Designing a nanobody against a DUF739 family protein

The starting design is a 112-residue nanobody (VHH) that meets its target, a DUF739 family protein from Catenibacterium sp., with both its CDR loops and its framework.

Target sequence: MNEEISFDYSSLRGKIIEQFGTIKNFSEKWGHSYNTVSRKLNNKVSFSLQDIKETSKLLNIEPDEVPKYFFNLKVYKNKL

Starting design: EVQLVESGGGLVQAGGSLRLSCVASGIDLNDDLNAWYRQPPGNERDWVATIIDDVIFYADSVKGRFTVSRDNAKNTLYLQMNSLEPEDTATYYCWDQDARIWGQGTLVTVSS

Residues are numbered sequentially along each chain, not by an antibody scheme. The structures and the changes in binding described here are all computed predictions, not measurements.

In CDR2, the binder's Ile52 and Asp53 rest on the target's Leu49, Thr50 on Phe71, and Phe57 on Val66, Pro67 and Phe71. From the framework, Trp47 covers the target's Pro67 and Phe71, Tyr37 hydrogen-bonds to the Phe71 backbone, and Tyr37 and Arg45 touch Leu73. Nearer the target's N-terminus, the binder's Trp95 lies against Phe7 and Trp102 against Ile5, while Gln97 reaches Ser46 and Phe47. Each variant is built on, and compared with, the best so far, called the working design.

What does F57L + D98E do?

Prediction: Predicted affinity decreases. The binder's Phe57 covers the target's Val66, Pro67 and Phe71, while Asp98 has no steady partner. The variant cannot be placed reliably on the target. Leucine may cover that nonpolar patch less well than a ring, but the two replacements cannot be judged separately.

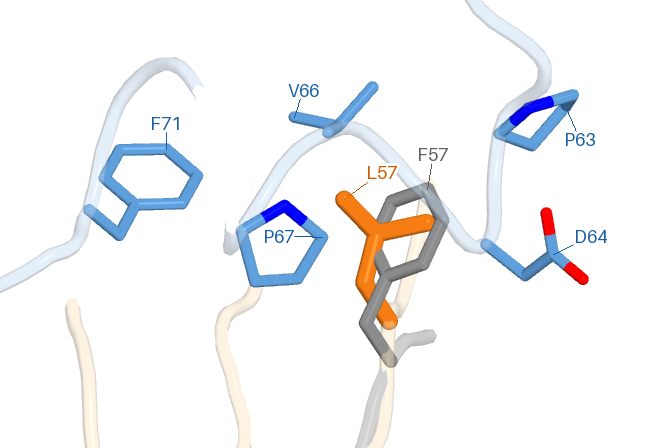
F57L near the target's Val66, Pro67 and Phe71, with the old side chain gray, the new one orange and target residues blue. Throughout, dashed lines are the polar contacts of just the one model drawn; the discussion ignores those that don't recur across predictions.

How does D53Y + R100T fare?

Prediction: There is a decrease in predicted affinity. The binder's Asp53 rests on the target's Leu49, and Arg100 grazes Asn43, Lys44 and Ser46. With tyrosine and threonine there, the binding arrangement becomes uncertain, and either could be responsible.

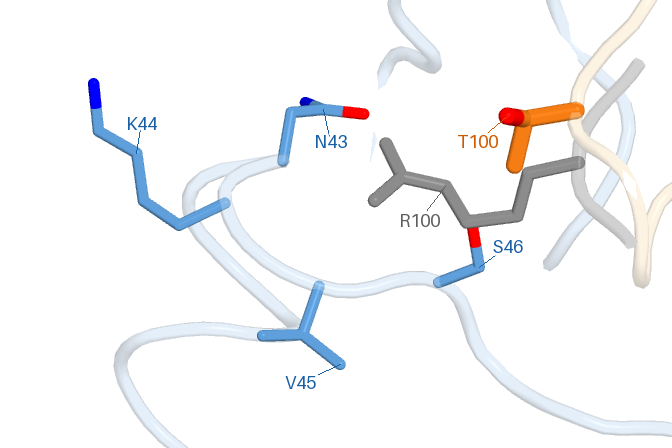
R100T beside the target's Asn43, Lys44 and Ser46.

What about D53L + R100D at the same positions?

Prediction: Predicted affinity decreases here too. Leucine might seem a natural partner for the target's Leu49, and aspartate for Lys44, yet no dependable complex emerges to show such contacts. The starting design remains the working design.

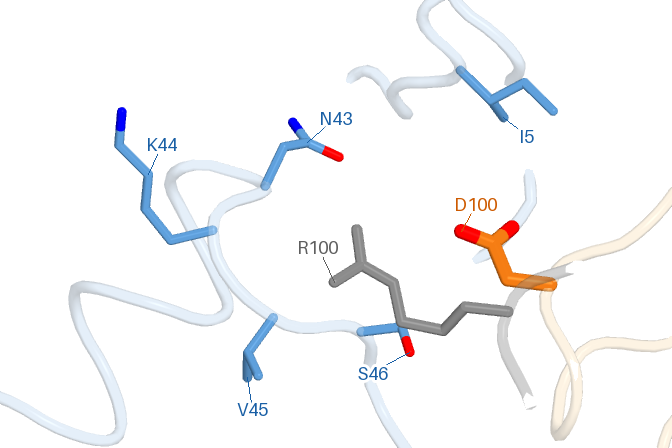
R100D with the target's Ile5, Asn43, Lys44 and Ser46.

What happens with Q97P in CDR3?

Prediction: Predicted affinity increases. Glutamine touches the target's Ser46 and hydrogen-bonds to the Phe47 backbone, whereas proline makes a backbone hydrogen bond with Ser46. The binder's Arg45 gains a salt bridge to Glu3, Trp95 reaches Phe71, and Phe57 trades Val66 for Asp64, though Trp47 leaves Phe71. Proline restricts the backbone and may hold the loop in a shape that fits. Q97P enters the working design.

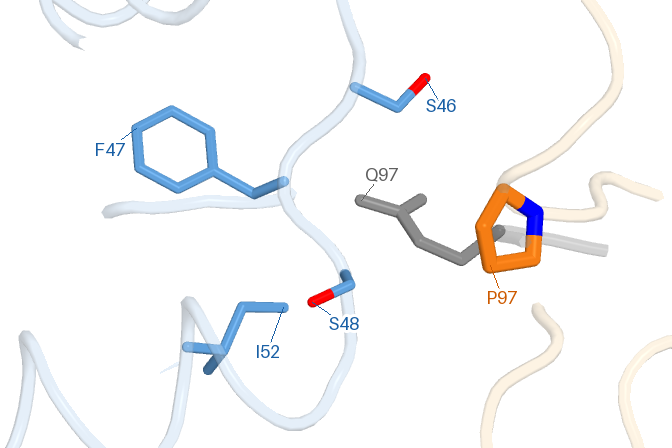
Q97P next to the target's Ser46, Phe47 and Ser48.

Where does W95L lead?

Prediction: Predicted affinity decreases sharply. The binder's Trp95 spans the target's Ile5, Phe7 and Phe71, but leucine reaches only the first two. Despite new contacts elsewhere, including a salt bridge from the binder's Arg100 to Glu4, Arg45 loses its bridge to Glu3 and Arg100 its backbone bond to Ile5. The broad indole ring seems necessary to span this hydrophobic cluster.

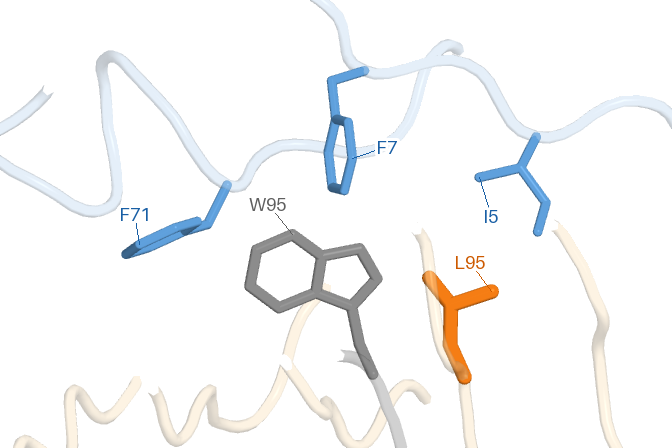
W95L among the target's Ile5, Phe7 and Phe71.

What is the effect of P97S?

Prediction: The result is a large decrease in predicted affinity. The binder's Pro97 has a backbone hydrogen bond with the target's Ser46, while the serine variant finds no well-defined position. Serine can hydrogen-bond but lacks the ring, which suggests that loop shape matters more here.

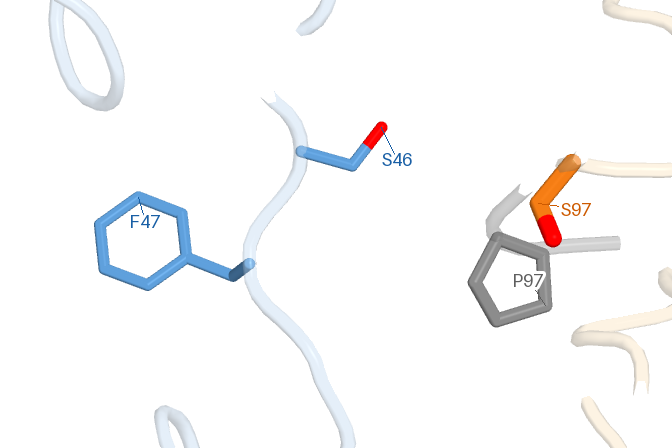
P97S alongside the target's Ser46 and Phe47.

How does L33I + I101D compare?

Prediction: Predicted affinity decreases greatly. The binder's Leu33, in CDR1, touches the target's Leu49 and Phe71, and Ile101 lies against Glu3. The variant's placement is unreliable. Branching nearer the backbone could spoil the fit at 33, or aspartate could repel Glu3, but the pair does not tell us which.

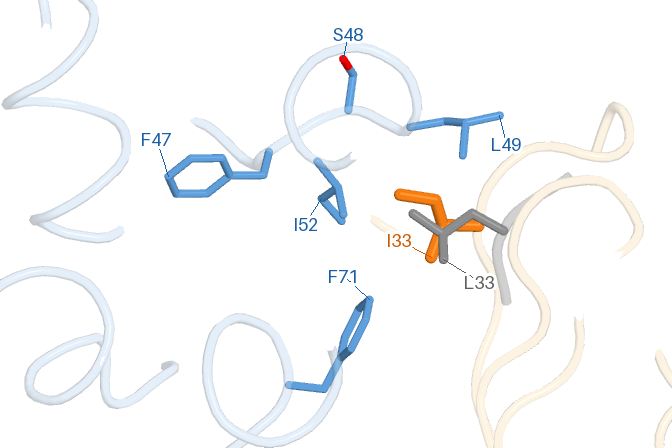
L33I near the target's Leu49 and Phe71.

What follows from A99W?

Prediction: Predicted affinity decreases steeply. The binder's Ala99 only brushes the target's Ile5, and with tryptophan no trustworthy complex forms. A light contact need not mean spare room, and the large ring may crowd the loop.

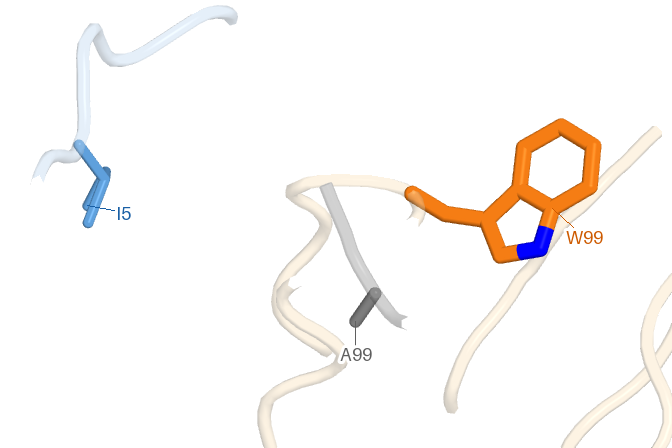
A99W beside the target's Ile5.

And what of P97L?

Prediction: Again the decrease in predicted affinity is large. Leucine touches the target's Leu49 in place of proline's bond with Ser46. Two backbone-to-backbone hydrogen bonds also vanish, from the binder's Arg100 to Ile5 and from Trp102 to Glu3. One hydrophobic contact apparently cannot repay the lost pairing with the target's N-terminal stretch.

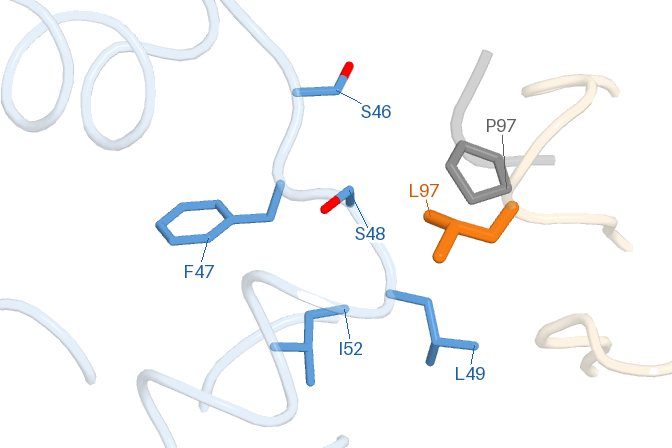
P97L with the target's Ser46, Phe47 and Leu49.

What does D32S + R100M bring?

Prediction: Predicted affinity decreases. The binder's Asp32 rests on the target's Leu49, which the shorter serine hardly reaches. Methionine lacks Arg100's backbone bond to Ile5 and only skims Ser46. The binder's Arg45 and Trp102 lose their bonds to Glu3, and Trp95 leaves Ile5. Both sites loosen, so neither replacement can be singled out.

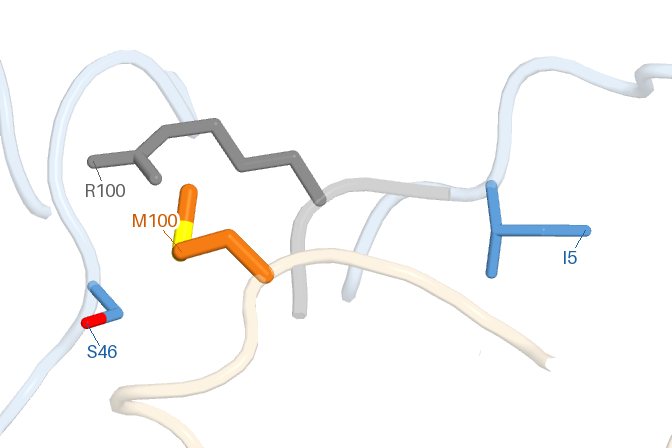
R100M near the target's Ile5 and Ser46.

How does R100E fare on its own?

Prediction: Predicted affinity decreases by a wide margin. Where the binder's Arg100 pairs with the backbone of the target's Ile5, glutamate leaves the whole placement in doubt. The target's nearby Glu3 and Glu4 may repel the new negative charge.

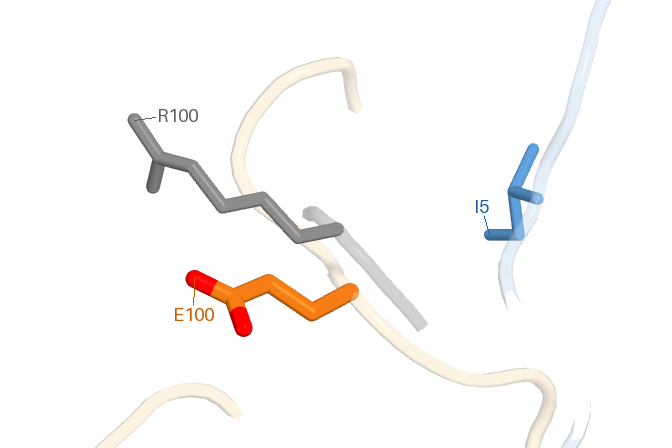
R100E next to the target's Ile5.

What happens with D32Y?

Prediction: A large decrease in predicted affinity follows. The binder's Asp32 contacts the target's Leu49, but the tyrosine variant has no clear binding position. The ring may be too bulky, although no contacts are available to confirm that.

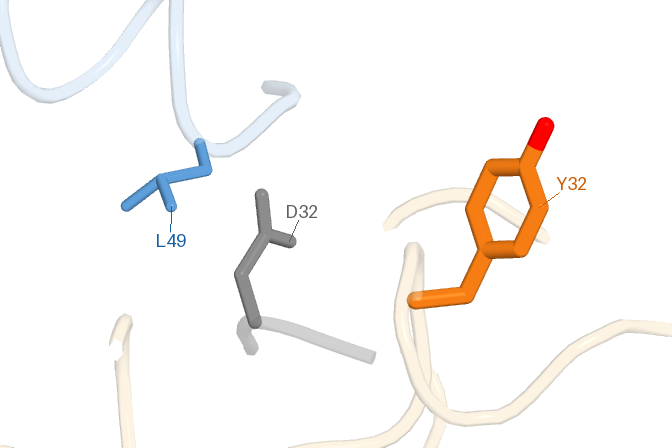
D32Y near the target's Leu49, with the variant laid onto the earlier design's pose.

What does P97W do?

Prediction: Predicted affinity decreases heavily. Tryptophan exchanges the bond with the target's Ser46 for contacts with Phe7 and Phe71 and a hydrogen bond to the Phe47 backbone. The binder shifts, and although its Trp47 and Phe57 regain earlier contacts, Trp95 loses Phe71 and Arg100 its bond to Ile5. The new ring appears to compete with Trp95 for the same surface.

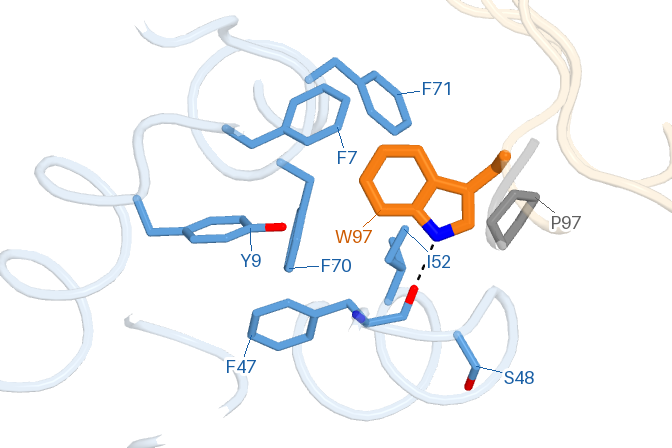
P97W among the target's Phe7, Phe47 and Phe71.

What about T50I in CDR2?

Prediction: Predicted affinity increases greatly. Threonine touches only the target's Phe71, while isoleucine touches both Pro67 and Phe71, and the binder's Ile52 now reaches Val66. Isoleucine keeps threonine's branched shape but trades the hydroxyl for more hydrocarbon, which likely suits this nonpolar patch. T50I joins Q97P in the working design.

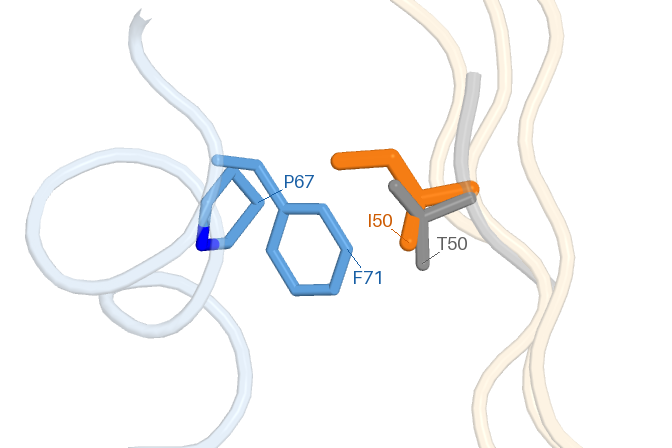
T50I against the target's Pro67 and Phe71.

How does I52L + D98Q turn out?

Prediction: There is an increase in predicted affinity. The binder's Ile52 touches only the target's Val66, whereas leucine also reaches Leu49 and the target's own Ile52, linking two helices. Neither aspartate nor glutamine at 98 has a steady partner. The contacts point toward leucine, but removing a negative charge could also contribute. Both replacements are carried forward.

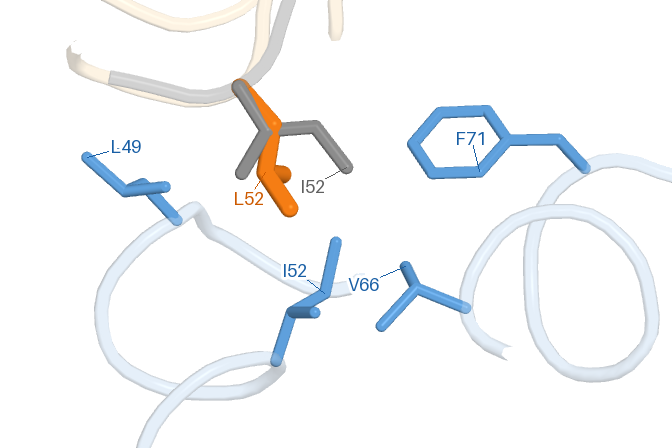
I52L with the target's Leu49, Ile52 and Val66.

What is the effect of P97G?

Prediction: Predicted affinity decreases sharply. Glycine keeps only a faint touch on the target's Ser46, in place of proline's hydrogen bond. The binder's Trp47 gains a bond to Asn72 and Arg100 a contact with Ser46, but Asp32 loses Leu49, Arg45 loses Glu3 and Leu52 loses Val66. Like serine, leucine and tryptophan, glycine lacks the backbone restraint that seems useful here.

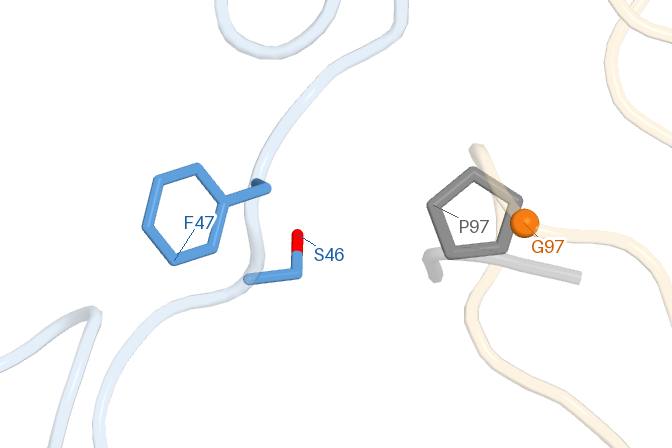
P97G beside the target's Ser46 and Phe47.

Where does R100F lead?

Prediction: Predicted affinity decreases. Phenylalanine finds no lasting contact, and Arg100's backbone bond to the target's Ile5 is gone. The binder's Ile101 also leaves Glu3 and Glu4, and its Glu44 leaves Val75. Arginine's positive charge may help hold the loop by the acidic N-terminus, which would also fit the glutamate result.

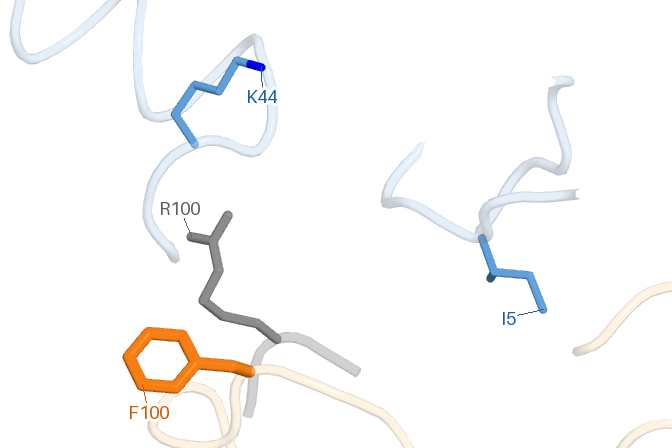
R100F near the target's Ile5 and Lys44.

What does F57G do?

Prediction: The decrease in predicted affinity is large. The binder's Phe57 now lies on the target's Pro63 and Pro67. Glycine, with no side chain, keeps neither contact, and the binder's Trp47 loses Phe71 as well. Aromatic rings stack well on prolines, and this one probably also supports its neighbors.

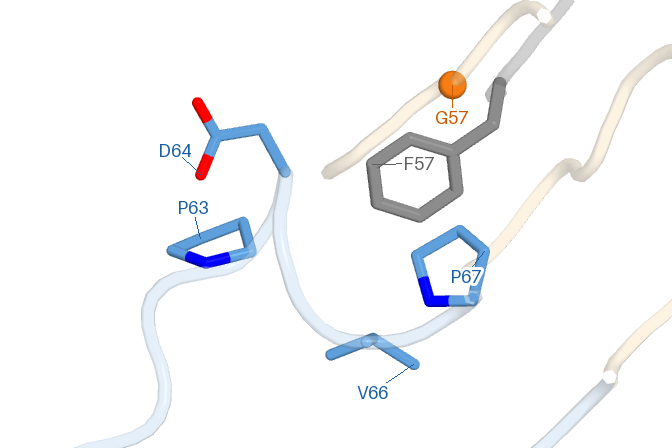
F57G with the target's Pro63, Val66 and Pro67.

The best design overall carries T50I + I52L + Q97P + D98Q. Its predicted affinity is far above that of the start, and its interface is modelled with confidence.

Final design: EVQLVESGGGLVQAGGSLRLSCVASGIDLNDDLNAWYRQPPGNERDWVAIILDDVIFYADSVKGRFTVSRDNAKNTLYLQMNSLEPEDTATYYCWDPQARIWGQGTLVTVSS

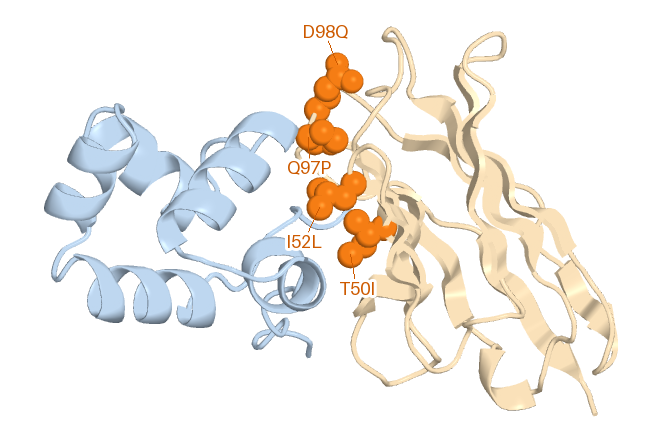
The whole final complex, with the target pale blue, the binder pale orange and side chains that differ from the start as orange spheres.

Against this target, the predictions favor close nonpolar cover of Leu49, Ile52, Pro63, Val66, Pro67 and Phe71. The binder supplies it with a branched hydrophobic side chain at 50, leucines at 33 and 52, and aromatic rings at 47 and 57. They also favor tryptophan at 95 to span the target's Ile5, Phe7 and Phe71, proline at 97 beside Ser46, and arginine at 100, whose backbone pairs with Ile5. In the final model, the binder's Tyr37 and Trp102 add hydrogen bonds to the target's backbone, and Arg45 and Asp53 form salt bridges with Glu3 and Lys53. The predictions argue against shrinking the rings at 57 or 95, replacing Pro97, adding bulky aromatics at 32 or 99, and putting an acidic or aromatic side chain at 100.